# Minibinder variants against a bacterial thioredoxin-like fold protein

Target, a thioredoxin-like fold domain-containing protein: MKKAVDILVIGTEPPCPRCDLLGLLLQQEAPEGGNWVLRHCAFDAPEAVQLGTALRCRIGTAGHVASAADIHMDREEVYRLAAGPSGKVALRPADRWSPELDRALEPCRLAAPAAGFLMTPVLVIDGRVVHHGNVPQRESIAALLRKELRGAGF

Starting binder, 70 residues: SRLIRIAREVAWFYEEFYLPEGGLEGMSDEEIIEMLLKIYKVTEEEYEILRKELLELFKWYKERKKRWKQ

Structure prediction before any mutation:
Amino acid sequence: MKKAVDILVIGTEPPCPRCDLLGLLLQQEAPEGGNWVLRHCAFDAPEAVQLGTALRCRIGTAGHVASAADIHMDREEVYRLAAGPSGKVALRPADRWSPELDRALEPCRLAAPAAGFLMTPVLVIDGRVVHHGNVPQRESIAALLRKELRGAGF
Amino acid sequence: SRLIRIAREVAWFYEEFYLPEGGLEGMSDEEIIEMLLKIYKVTEEEYEILRKELLELFKWYKERKKRWKQ
């Protein structure tokens, strides 16, 4: 029996809109009935800390990067983008995501490597970081999975 | 389940944007909770439930590293 491919999303707990959407898209695009498992953990969980140490970096949020790189983040604007003006409660965090939210956090994503960070959400497949910092388009996720799972015999 | 979903929305926003700085300078956790809950139409009773739950959750976030150590 083949060992299951391990897919890990590192983010916040509870999941933020970006982490939840990334997990949802992975679930939707991964092969049905395939031998893989999808997991989630917080940026400060032992597994995430151990991975960061191995890569000589920290795993952290946009807030960590903004603080470390002295980037002004307009938290009121980020909150408005995520929560919306009406304040209606989403059925799941992924419903709060928008391209505008990721765009607002882009300065942090771009600064993260120089500040020593992998910015959440971090996508890890069988212990290898394959994406970080934002939510790719569905088509990009599908292509990424085909590439990564082909190497694992899918 | 409405109150649980509200709490989760406030919690992840706090975790991502306020927790890394140890809160916002000049604001207590209660003040942050009040600010973040403004956009929901909650009754006075609902507000007190959410405030209590979120304060406990924010305390848990601040101490989460200790719980992961051996």

The binder's first helix lay along the target's Thr12–Arg18 stretch and a largely hydrophobic patch around Met73, Val78 and Tyr79. Helix 2 also met target Tyr79, while helix 3 reached target Asp44. All structures and mutation effects here were computed rather than measured. Each variant was compared with the baseline, meaning the best design up to that point.

## Ile6Gln + Glu16Asn + Pro20Val + Glu21Trp

Predicted affinity fell sharply with this combination. The variant could not be placed reliably on the target, leaving its contacts unknown. Removing the charges that paired Glu16 with target Arg18 and Glu21 with target Arg75 may have hurt, but no mutation was isolated.

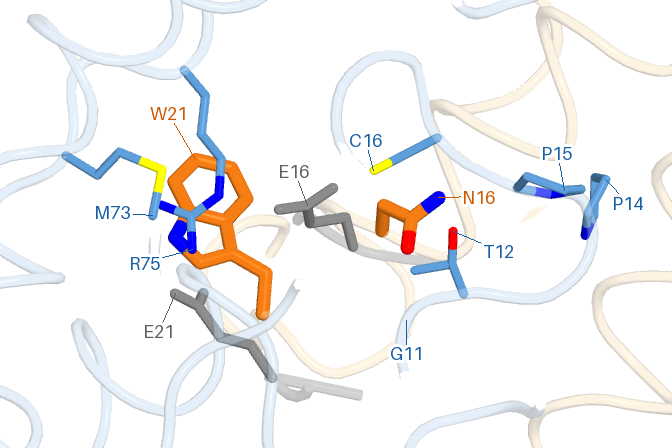
Glu16Asn and Glu21Trp overlaid on the earlier pose near target Cys16 and Arg75, with old side chains gray, new ones orange and target residues blue. Dashes in these pictures mark polar contacts in a single prediction; only those that persist from model to model count as bonds in the text.

## Trp12Ser

The Trp12Ser change left predicted affinity about the same. Tryptophan had covered target Cys16, Pro17 and Ala82, whereas serine reached only Cys16. Binder Phe13 picked up the other two, perhaps compensating. The start remained the baseline.

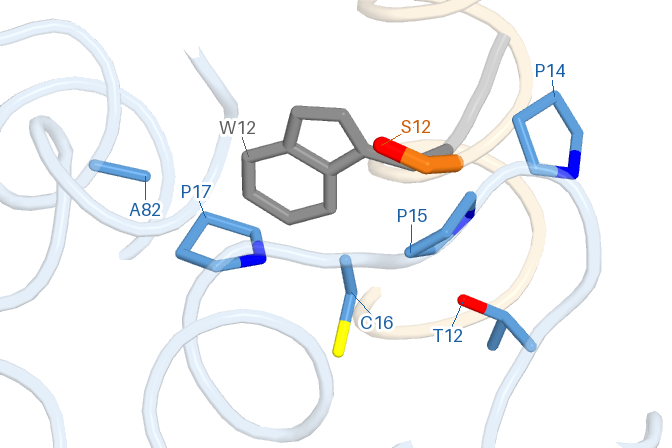
Trp12Ser beside target Cys16, Pro17 and Ala82.

## Lys65Glu

Following Lys65Glu, the target was predicted to be bound far better. Lysine in helix 3 had no steady partner, but glutamate hydrogen-bonded to target His64, and binder Trp68 gained a backbone hydrogen bond to target Arg58. A carboxylate can accept a hydrogen bond from histidine, which plausibly anchored this end of the helix. This became the baseline.

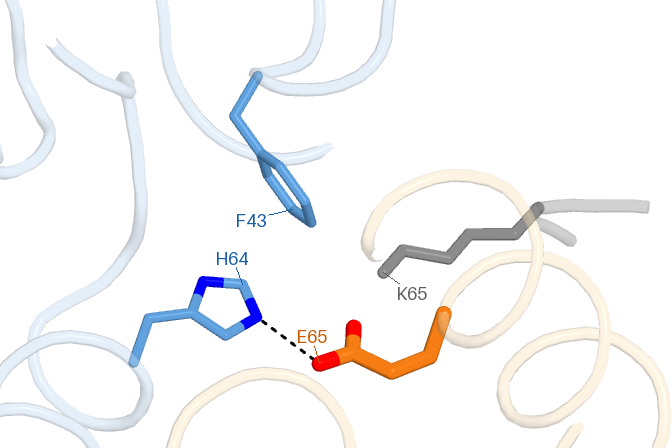
Lys65Glu near target Phe43 and His64, with the old binder overlaid on the new pose.

## Trp68Gln

The Trp68Gln form gripped the target far less tightly in the prediction. The indole had rested against target Phe43, Asp44, Arg58, His64 and Phe117, and glutamine kept only Asp44. A smaller, polar side chain probably could not cover this partly aromatic surface.

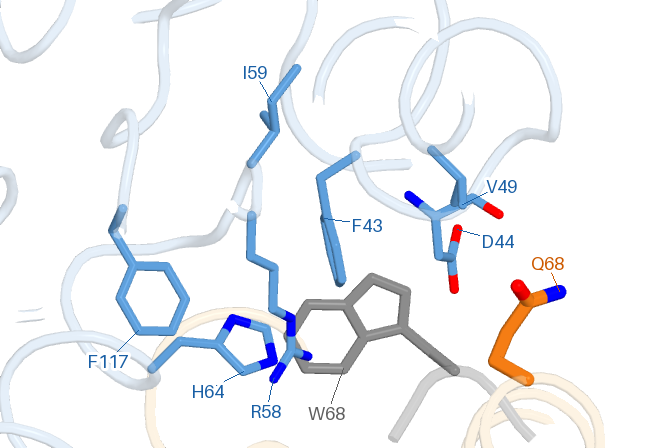
Trp68Gln among target Phe43, Asp44, Arg58, His64 and Phe117.

## Pro20His

Pro20His appeared detrimental to predicted binding. Histidine kept proline's packing against target Gly63 and His64 and even added a hydrogen bond to His64, so the contacts did not explain the loss. Proline's rigidity may have supported the loop after helix 1.

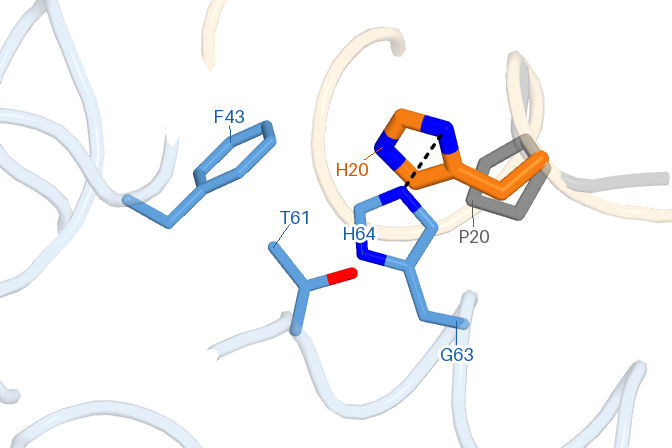
Pro20His against target Gly63 and His64.

## Glu16Met

Computed affinity went down with Glu16Met. Glutamate in helix 1 had formed a salt bridge with target Arg18 and a backbone hydrogen bond with target Gly63. Methionine only grazed target Thr61, Ala62 and Gly63, suggesting that a hydrophobic chain could not replace the charge pair.

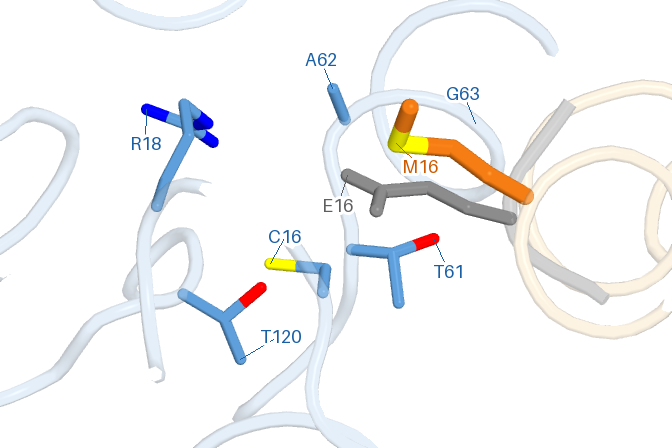
Glu16Met near target Arg18, Thr61 and Gly63.

## Trp12Ser + Glu15Gln + Gly23Ala + Glu65Tyr

Together, these changes decreased the binder's predicted affinity. Ser12 again touched only target Cys16, Gln15 gained hydrogen bonds to target Glu13 and Thr61, and Ala23 brushed target Arg75. Tyr65 leaned on target His64 without glutamate's hydrogen bond, a possible cost that could not be separated from the rest.

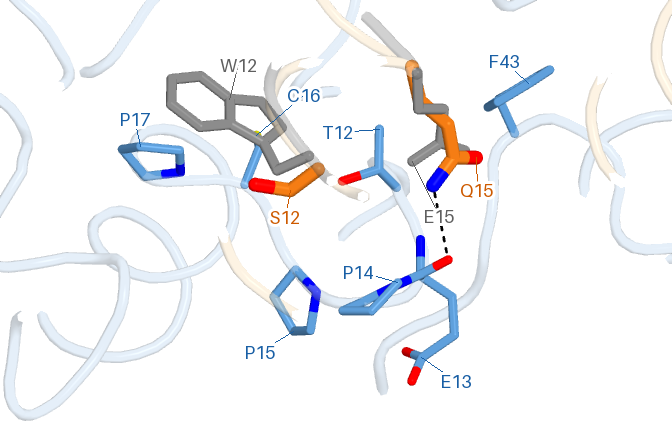
Trp12Ser and Glu15Gln along target Thr12 to Pro17.

## Ile39Gln

After Ile39Gln, the target was expected to be bound about as well as by the baseline. Glutamine preserved this helix 2 position's packing against target Tyr79 and Ala83 and added a hydrogen bond to Tyr79. That bond may merely have repaid the cost of shedding water from the amide. The mutation was not kept.

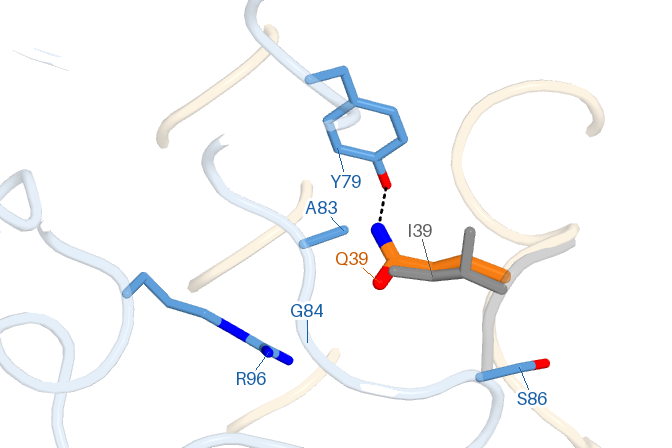
Ile39Gln beside target Tyr79, Ala83 and Ser86.

## Pro20Ile

The Pro20Ile form was modelled as holding the target less tightly. Isoleucine touched target Gly63 and His64, just as proline had. With both a polar and a hydrophobic replacement faring worse, loop shape seemed a likelier explanation than contacts.

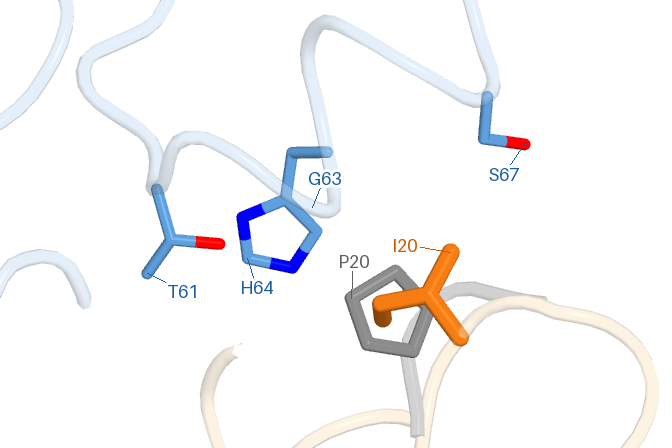
Pro20Ile near target Gly63, His64 and Ser67.

## Glu65Met

Glu65Met looked harmful to computed binding. Methionine settled against target Phe43 and gave up the hydrogen bond to target His64. Lysine and tyrosine had also lacked that bond, which strengthened the inference that it mattered.

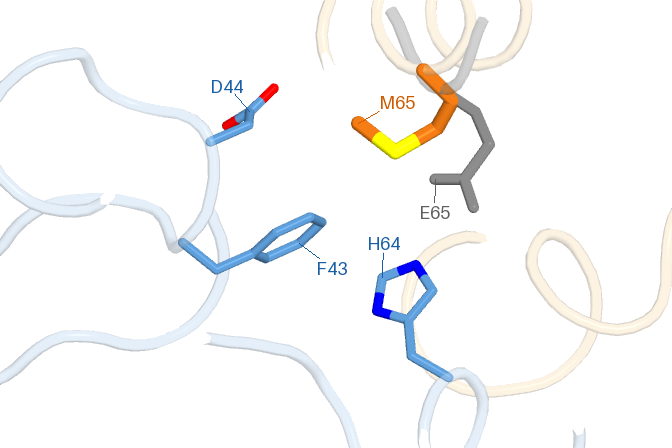
Glu65Met near target Phe43 and His64.

## Glu15Gln

Predicted affinity went up with Glu15Gln. Glutamate in helix 1 had packed against target Thr12, while glutamine only skimmed target Thr12, Glu13, Pro14 and Phe43, so contacts did not account for the gain. Removing a negative charge near target Glu13 may have eased repulsion. Gln15 joined Glu65 in the baseline, showing that a mutation from a losing combination could help alone.

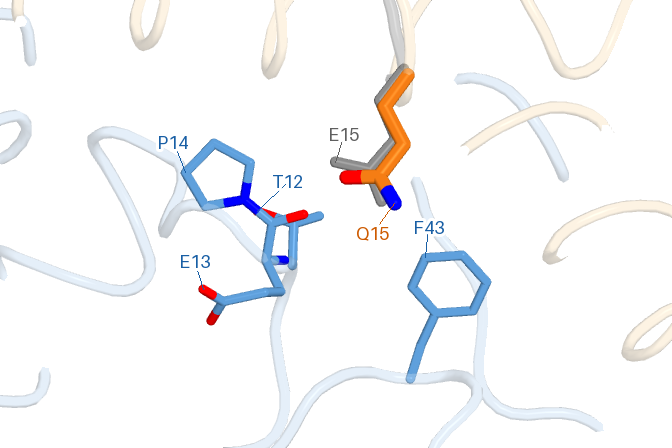
Glu15Gln beside target Thr12, Glu13, Pro14 and Phe43.

## Arg2Leu + Phe13His + Tyr40Leu + Arg64Ser

This set greatly reduced the binder's expected affinity. His13 kept target Tyr79 but lost phenylalanine's contact with target Val78, and Ser64 replaced a salt bridge to target Asp44 with a hydrogen bond. Leu2 packed against target Val89, which Leu40 no longer reached. Poorer hydrophobic cover and lost charge pairing were both plausible causes.

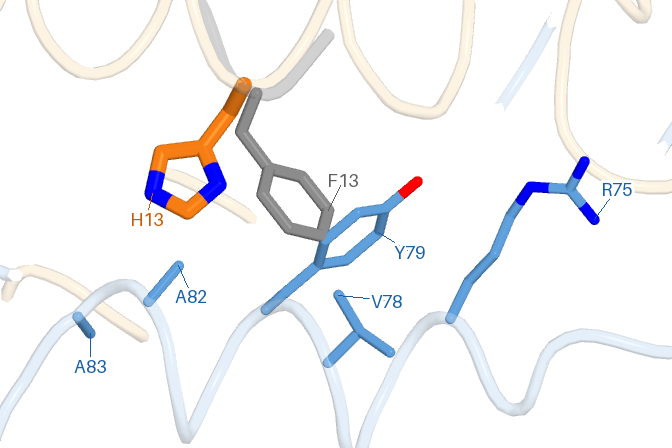
Phe13His facing target Val78, Tyr79 and Ala82.

## Pro20His + Glu21Asp + Ile39Leu + Trp68Thr

Following these mutations, the target was predicted to be bound far worse than by the baseline. The shorter Asp21 lost the salt bridge to target Arg75, Leu39 lost target Ala83, and Thr68 reached only target Asp44 and Val49. His20 hydrogen-bonded to target Arg75. The result fitted the earlier costs of replacing Pro20 and removing the ring at 68, though blame could not be apportioned.

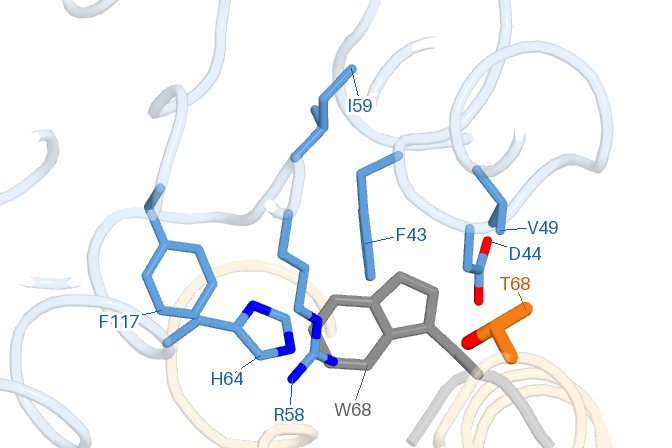
Trp68Thr near target Phe43, Asp44 and Val49.

## Trp12Ser + Tyr18Ile + Leu57Arg + Trp68Tyr

This form of the binder was predicted to grip the target more tightly. Tyr68 retained packing against target Phe43, Asp44, Arg58 and His64, lost target Phe117, and hydrogen-bonded to the backbone of target Ile59. Ser12 kept only target Cys16, Ile18 loosened contact with target Arg75, and Arg57 just reached target Pro14. An aromatic ring bearing a hydroxyl may have suited position 68, but the gain belonged to the set. All four were carried forward.

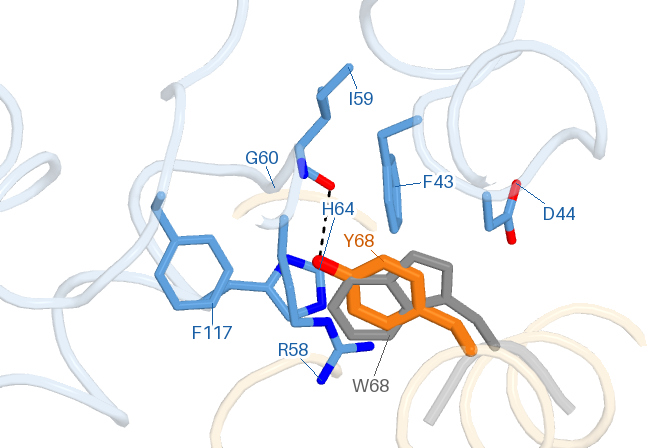
Trp68Tyr among target Phe43, Arg58, Ile59 and His64.

## Tyr40Lys

Tyr40Lys appeared inconsequential for predicted binding. Tyrosine had lightly touched target Val89 and Arg96, whereas lysine hydrogen-bonded to the backbones of target Ala83 and Lys88. Binder Gly23 lost its bond to target Arg75, possibly offsetting this. The baseline stayed.

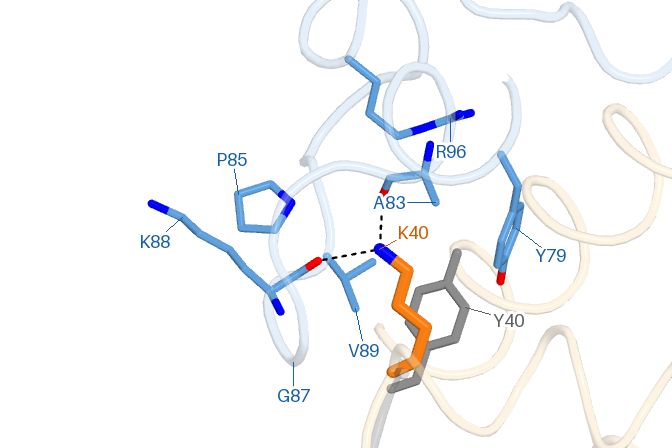
Tyr40Lys near target Ala83, Lys88 and Val89.

## Arg2Met

Computed affinity stayed roughly flat with Arg2Met. Methionine sat more fully against target Val89 than arginine had, but binder Arg5 lost its contacts with target Ala90 and Leu91. The exchange seemed about even, and Arg2 was retained.

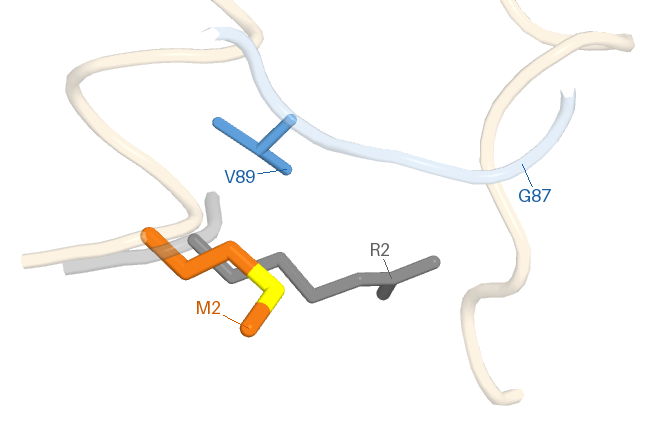
Arg2Met beside target Gly87 and Val89.

## The resulting design and the target's preferences

The best design carried Trp12Ser + Glu15Gln + Tyr18Ile + Leu57Arg + Lys65Glu + Trp68Tyr and was predicted to bind far better than the start, with a confidently modelled interface.

Final sequence: SRLIRIAREVASFYQEFILPEGGLEGMSDEEIIEMLLKIYKVTEEEYEILRKELLERFKWYKEREKRYKQ

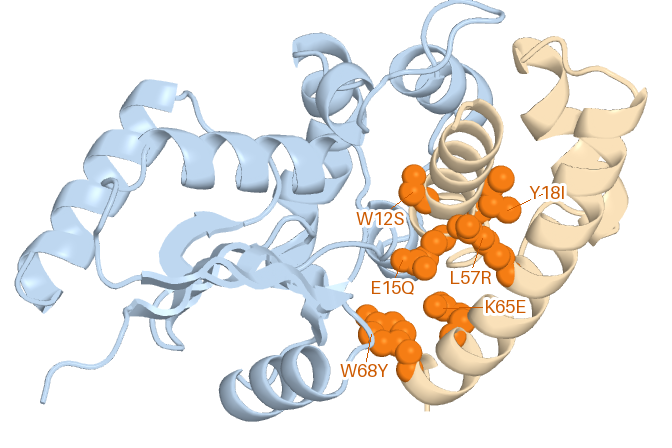
The final complex, with the target pale blue, the binder pale orange and side chains differing from the start as orange spheres.

On binder helix 1, the predictions favored glutamate at 16 to pair with target Arg18, and neutral glutamine at 15 beside target Glu13. Binder Phe13 and Phe17 covered the hydrophobic patch around target Val78, although neither was tested alone. In the following loop, proline was preferred at 20. On helix 3, the predictions favored glutamate at 65 for target His64 and an aromatic ring at 68 against target Phe43 and Arg58.

Binder positions 2, 12, 39 and 40 tolerated the single mutations tried, and extra hydrogen bonds alone did not ensure a gain. The changes to avoid, by these predictions, were removing the acids at 16 or 65, replacing Pro20, and putting a small polar residue at 68.